Researcher: The surface this nanobody covers is a patch of strands and loops on a DUF2190 family protein, mixing small and hydrophobic side chains with charged ones.

The target sequence: MAYGDVGGAVTELVVTCRTPASGAVNIAAGDAVKLTGAYTVDNATADEDAVFGQALADADANNVAIPVKVRGICVFSYAGTAPTVDGVKGIVASATDGKVKTPASGNGQGVNVKVDTGAAQVHGSVVRKAIAGWT

The starting nanobody: EVQLVESGGGLVQPGGSLRLSCAASGFTIRFAEMAWYRQAPGKGRELVAGILRRGDTEYADSVKGRFTISRDNAKNTLYLQMNSLRPEDTAVYYCAADGFDPELDRYVTHWGQGTLVTVSS

Here is the predicted structure of the unmutated complex.
Amino acid sequence: MAYGDVGGAVTELVVTCRTPASGAVNIAAGDAVKLTGAYTVDNATADEDAVFGQALADADANNVAIPVKVRGICVFSYAGTAPTVDGVKGIVASATDGKVKTPASGNGQGVNVKVDTGAAQVHGSVVRKAIAGWT
Amino acid sequence: EVQLVESGGGLVQPGGSLRLSCAASGFTIRFAEMAWYRQAPGKGRELVAGILRRGDTEYADSVKGRFTISRDNAKNTLYLQMNSLRPEDTAVYYCAADGFDPELDRYVTHWGQGTLVTVSS
Repeated sequence: MAYGDVGGAVTELVVTCRTPASGAVNIAAGDAVKLTGAYTVDNATADEDAVFGQALADADANNVAIPVKVRGICVFSYAGTAPTVDGVKGIVASATDGKVKTPASGNGQGVNVKVDTGAAQVHGSVVRKAIAGWT
Repeated sequence: EVQLVESGGGLVQPGGSLRLSCAASGFTIRFAEMAWYRQAPGKGRELVAGILRRGDTEYADSVKGRFTISRDNAKNTLYLQMNSLRPEDTAVYYCAADGFDPELDRYVTHWGQGTLVTVSS
């Protein structure tokens, strides 16, 4: 086993979602995605969009199935200033191509466990936090 | 099984033009970030032009206004149109693609083997 390995029970959760019924769809494997409806995801392209998970396949059509990793350690590409491993902030969407960033204020999604500045990548635990009372 | 194959290099006079092509197989270029790099003799490899999935482009300052990166998603091919060529553009030009591999759970960069461009009188 290596750092980050967990023996025993399932350590990842992949949920079959669908792409939106209308509009342009341009999701690549690895992209941060947002939830836009019941089991419906799209690229999180607006700055500060909440990240639901990571797409594990490409999609360019409406109403198609797409696997989304919603729990576990995800490796995201980031834009702008490198995120930090601070135990608290996590990530939000950036305005660029399914990439992530540090939230401008408050906390985003998950907890960052590694930052690779040479590759512009952040490894983050995609675990839903309680929103109310989080400090 | 991912392959990038460059073509279109050759000898050209200063002021001339060339169009480089990079044929991709084993993946769909629509879903990747793509770029052209070059390496002149005795120098390091440098970025020439890049294109993001949504079509945004960027260029090295030394080639702005002379080179144009583009792609044809139907042909799965990346292009570099090089105009107003100069002797300092002489280099091996490489195609690169960066994409997420869900089996490796990481981003992987794939490189072509390069095509030589020589600009001389």

How do they meet?

Modeller: Every structure and outcome here is computed, not measured in an assay. Numbering is sequential along each chain, without an antibody scheme.

In the binder's CDR1 loop, F31 lies against target I27, A28, D58 and D60, while R30 and E33 form salt bridges with target D60 and K99. In CDR2, R53 and R54 pair with target D31 and D97. In CDR3, F100 rests on target A29, G30 and Q54, and Y107 on target F76, S77 and Q121.

Researcher: Should I expect the binder replacements F31->L and R53->Y to boost binding?

Modeller: No, expect a large decline. The nanobody cannot be placed reliably. Leucine lacks the ring that covers target I27 and A28, and tyrosine cannot keep the salt bridge to target D31. Either loss could be responsible.

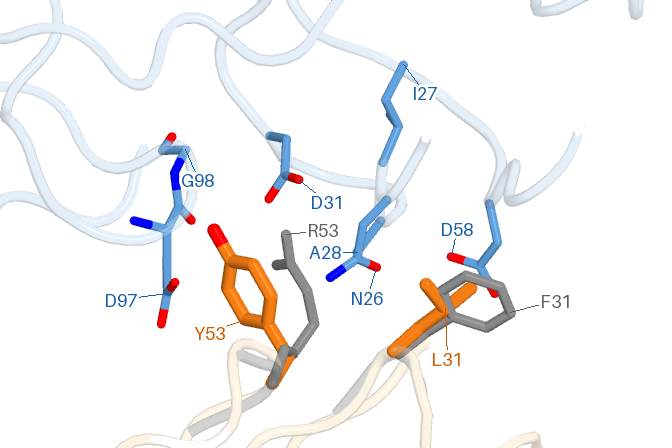
F31->L and R53->Y laid onto the earlier pose near target I27, A28 and D31, with old side chains gray, new ones orange and target residues blue. The close-ups each come from a single predicted structure, whose polar contacts are dashed; only those that persist from model to model count as bonds in the text.

Researcher: Would F31->R alone help or hurt?

Modeller: Hurt, by the prediction, and the binding position becomes uncertain. A flexible, charged chain probably substitutes poorly for the ring against target I27 and A28, despite the aspartates nearby.

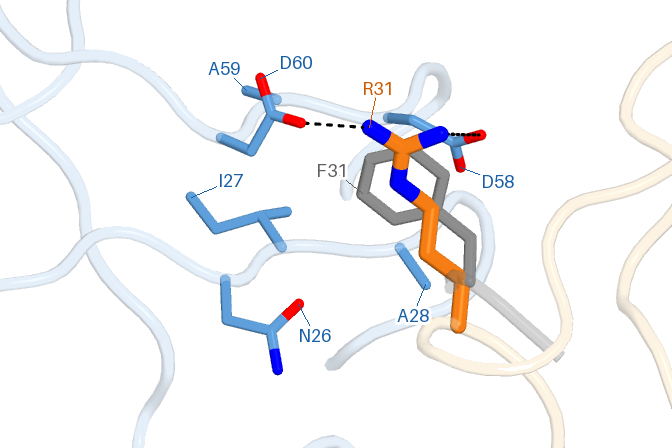
F31->R beside target I27, A28, D58 and D60.

Researcher: Is it true that R30->Y with F100->S would leave binding unaffected?

Modeller: No, predicted binding drops sharply, with no dependable pose. This step removes both the charge paired with target D60 and the ring over target A29 and G30, so their effects cannot be separated.

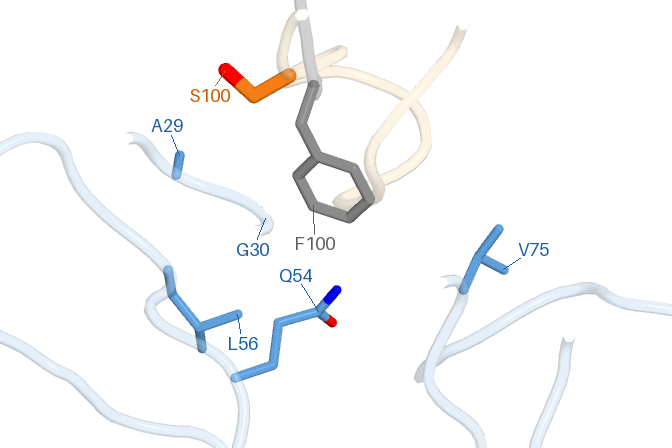
F100->S near target A29, G30 and Q54.

Researcher: Quick question: does P102->V make it bind better?

Modeller: Yes, predicted binding goes up, making this the running best. In CDR3, proline only grazes target L56, whereas valine settles against it. The branched hydrophobic side chain likely fits the leucine better.

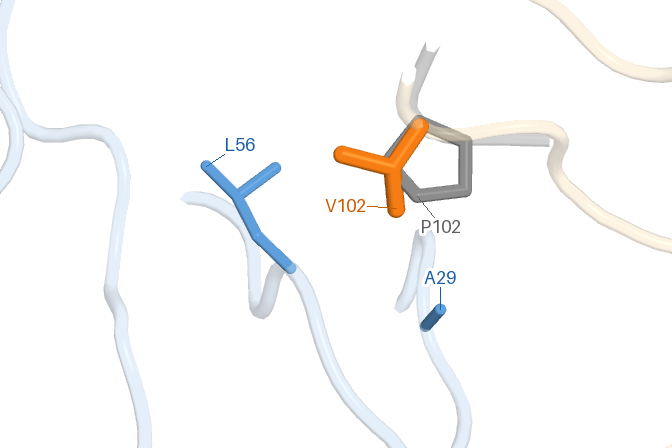
P102->V beside target A29 and L56.

Researcher: Hypothetically, would R30->Q make binding worse or better?

Modeller: Neither, as modelled, so R30 stays. Glutamine gives up the salt bridge and just brushes target N26 and D60, while binder Y107 gains contact with target V75. That bridge appears dispensable.

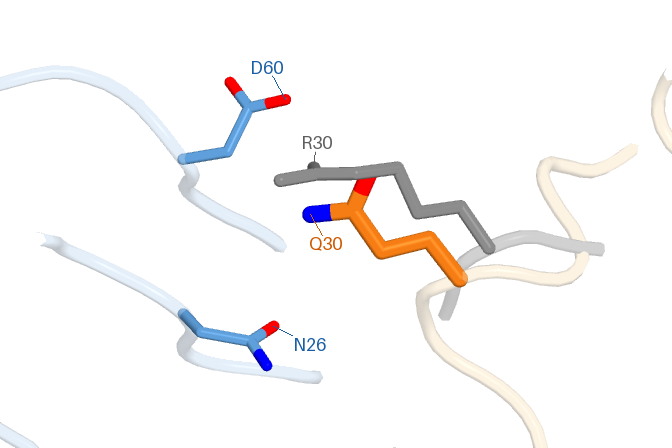
R30->Q near target N26 and D60.

Researcher: Should I expect a boost from E33->I with V102->D?

Modeller: No, expect a steep decline. No convincing complex emerges. Isoleucine cannot pair with target K99, and aspartate would put a charge against hydrophobic target L56. Both are plausible costs.

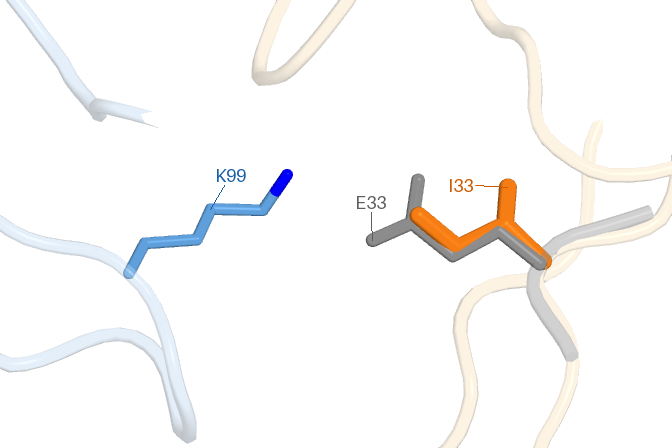
E33->I laid onto the earlier pose beside target K99.

Researcher: Would F100->N help or hurt the interaction?

Modeller: It is predicted to hurt badly, leaving no trustworthy pose. Target A29 and G30 offer little side-chain bulk, and a broad ring presumably covers such a surface far better than a small polar amide.

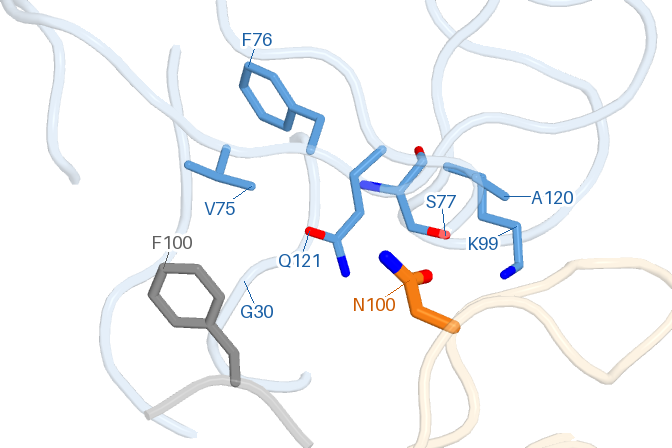
F100->N laid onto the earlier pose, with target G30, V75, F76 and S77.

Researcher: Would D98->R with D105->G leave binding unaffected?

Modeller: No, predicted binding rises, and both CDR3 replacements join the running best. D98 has no lasting contact, but arginine hydrogen-bonds to target S77 and the backbone of target A119, despite the positive target K99 nearby. Glycine, which skims target V75, loses a salt bridge to target K69 but also a possible repulsion from target E12. Binder R53 adds a backbone hydrogen bond with target D97. Either replacement could drive the gain.

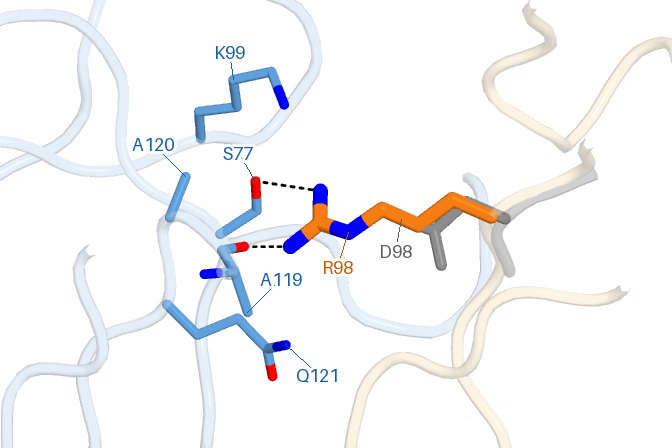
D98->R near target S77, K99 and A119.

Researcher: Does G99->R with R106->Y make it bind better?

Modeller: Yes, modelled binding goes up, and both carry forward. In CDR3, position 99 makes no consistent contact before or after, and position 106 lies against target V75 either way. Tyrosine may suit that valine better, but the contacts don't explain the gain.

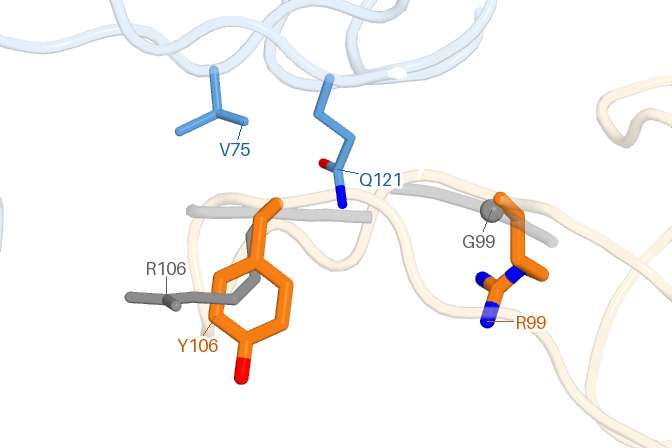
R106->Y and G99->R, with target V75 and Q121.

Researcher: Would R98->L with Y107->H make binding worse or better?

Modeller: Far worse in the prediction, with no reliable placement. Leucine's side chain cannot make arginine's hydrogen bonds to target S77, A119 and A120. Histidine may also fail to reproduce tyrosine's packing and its hydrogen bond to the backbone of target G30.

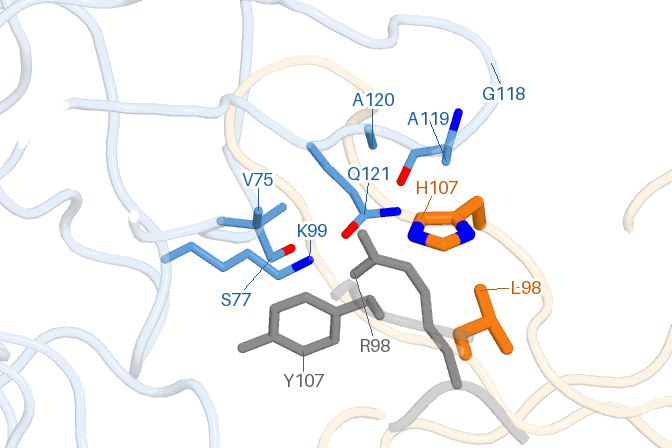
Y107->H and R98->L laid onto the earlier pose near target S77, A119 and Q121.

Researcher: Should I expect F100->Q to boost binding?

Modeller: No, expect a large fall, and an unresolved pose. Glutamine is longer than asparagine yet also fares poorly, suggesting that target A29, G30 and Q54 need a broad nonpolar face more than reach.

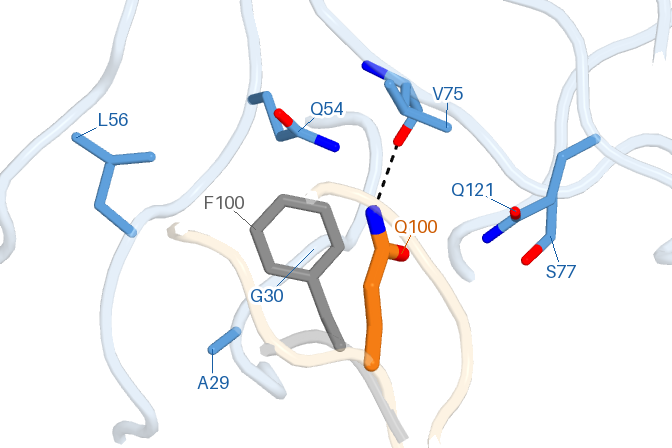
F100->Q near target A29, G30 and Q54.

Researcher: Would F31->R with R98->K help or hurt?

Modeller: Hurt, as computed. R31 touches target D58 and forms a salt bridge with target D60, but abandons target I27 and A28. K98 keeps the hydrogen bonds to target S77 and A119 while losing target A120. F31->R is unfavorable alone in the earlier step, so lysine's share is unclear.

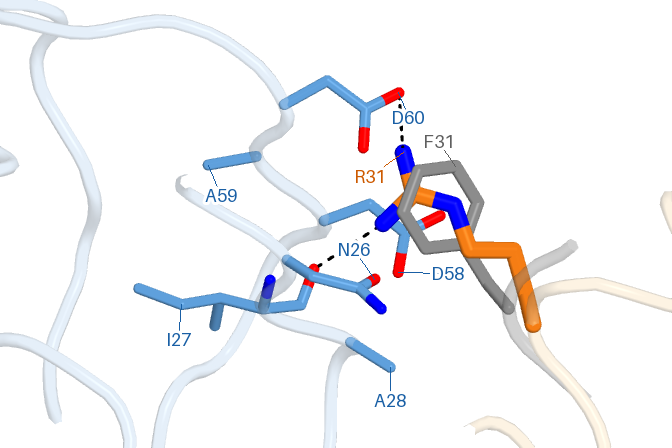
F31->R among target I27, A28, D58 and D60.

Researcher: Is it true that R30->Y would leave binding unaffected?

Modeller: Yes, predicted binding is essentially unchanged, and the running best keeps R30. Tyrosine trades the bridge to target D60 for packing against target N26, and binder F31 picks up target A59. As with glutamine, the position seems tolerant.

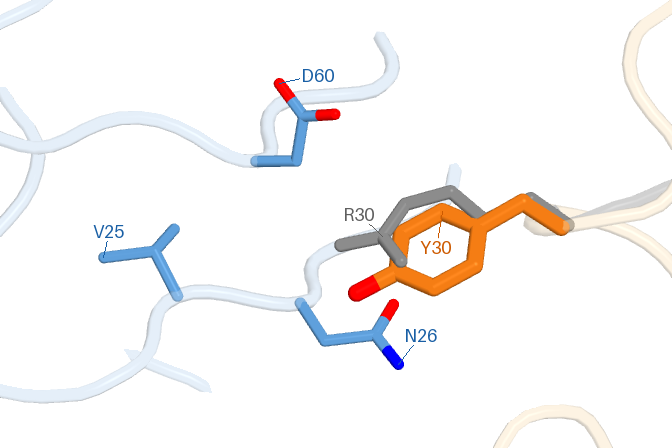
R30->Y beside target V25, N26 and D60.

Researcher: Does Y107->H by itself improve binding?

Modeller: No, it is predicted to bind far worse. Tyrosine lies against target G30, F76, S77 and Q121, with backbone-mediated hydrogen bonds to G30 and Q121; histidine holds no stable contact. Binder R98 also loses its bonds to target S77 and A119. New contacts from binder R53, L104 and Y106 don't compensate, so Y107 probably anchors the loop.

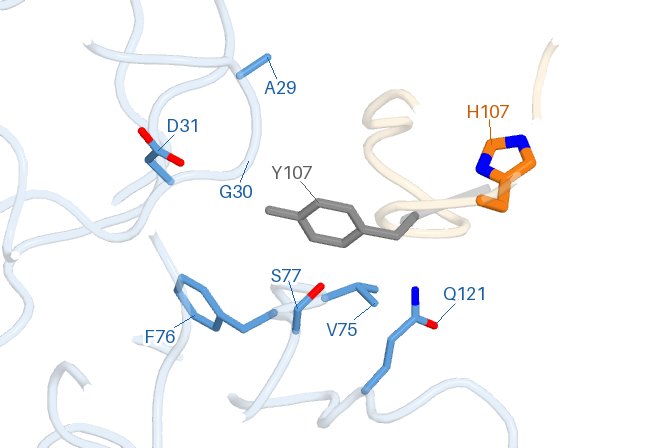
Y107->H near target G30, F76, S77 and Q121.

Researcher: Hypothetically, would F31->N with Y106->A be worse or better?

Modeller: Worse for predicted binding. Asparagine hydrogen-bonds to target D58 and still meets target A28, but loses target I27 and D60. Alanine scarcely reaches target V75, where tyrosine packs. Reduced coverage at either site could explain it.

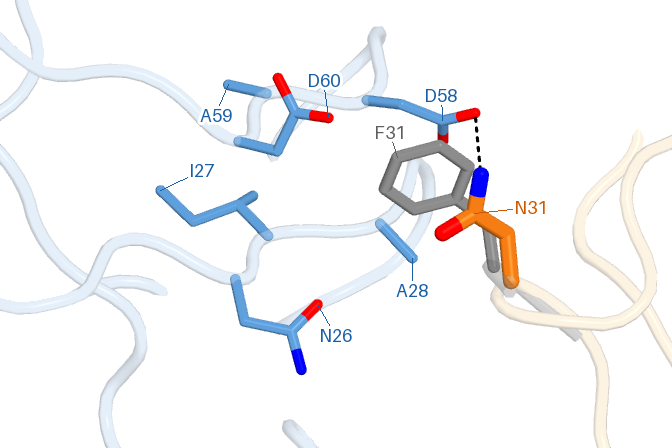
F31->N beside target I27, A28 and D58.

Researcher: Should I expect a boost from R98->H with V102->A?

Modeller: No, expect a decline. Histidine loses arginine's hydrogen bonds and only brushes target Q121, while binder Y107 loses its backbone bond to that residue. Alanine still contacts target L56, which points toward histidine as the larger cost, though this step doesn't isolate it.

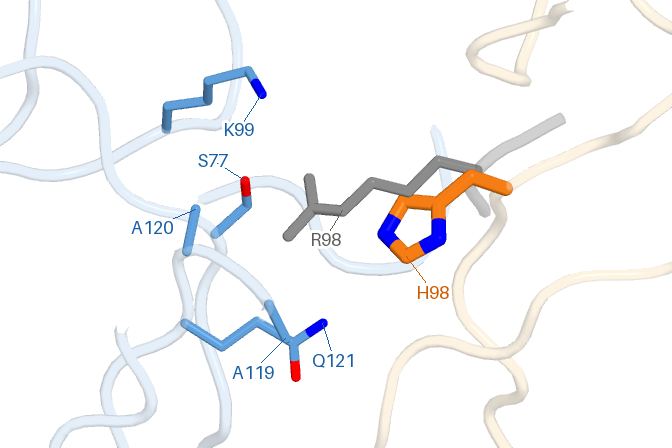
R98->H near target S77, A119, A120 and Q121.

Researcher: Would R54->N with F100->Q help or hurt?

Modeller: Hurt greatly, according to the prediction, and no clear pose remains. Binder R54 hydrogen-bonds to the backbone of target N26 and makes a salt bridge to target D97 that asparagine cannot. But F100->Q alone causes a large drop, so this says little about position 54.

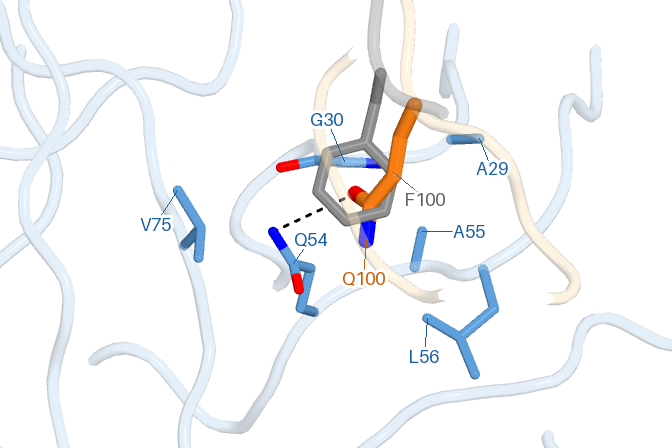
F100->Q beside target A29, G30, Q54 and L56.

Researcher: Which design ranks highest overall?

Modeller: The one carrying D98->R, G99->R, P102->V, D105->G and R106->Y. Its predicted binding is far better than the start's, with moderate confidence in the interface.

Its sequence: EVQLVESGGGLVQPGGSLRLSCAASGFTIRFAEMAWYRQAPGKGRELVAGILRRGDTEYADSVKGRFTISRDNAKNTLYLQMNSLRPEDTAVYYCAARRFDVELGYYVTHWGQGTLVTVSS

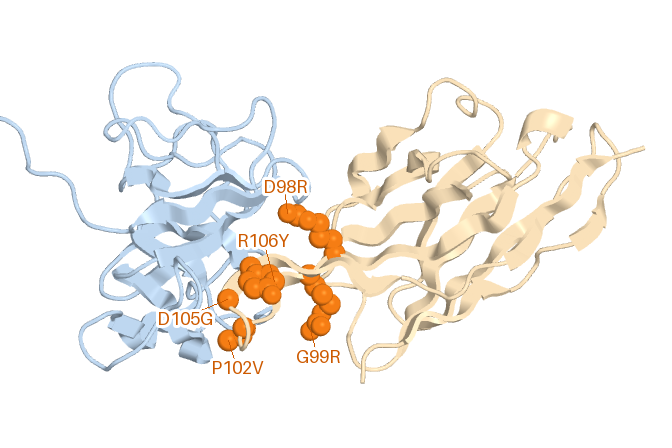
The whole final complex, with the target pale blue, the binder pale orange and side chains that differ from the start as orange spheres.

Researcher: What does this target want from a binder?

Modeller: The predictions favor aromatic anchors: F31 over target I27 and A28, F100 over target A29, G30 and Q54, and Y107 against target G30, F76, S77 and Q121. They also favor valine at 102 against target L56.

With less certainty, since these replacements come in pairs, they favor arginine at 98 reaching target S77, A119 and A120, alongside glycine at 105, and tyrosine at 106 on target V75, alongside arginine at 99. The salt bridges from binder E33, R53 and R54 persist in the best design, though none is examined alone. Binder position 30 accepts glutamine or tyrosine.

Avoid histidine at 107 and polar or charged substitutes for the phenylalanines, even where they offer a new hydrogen bond or salt bridge.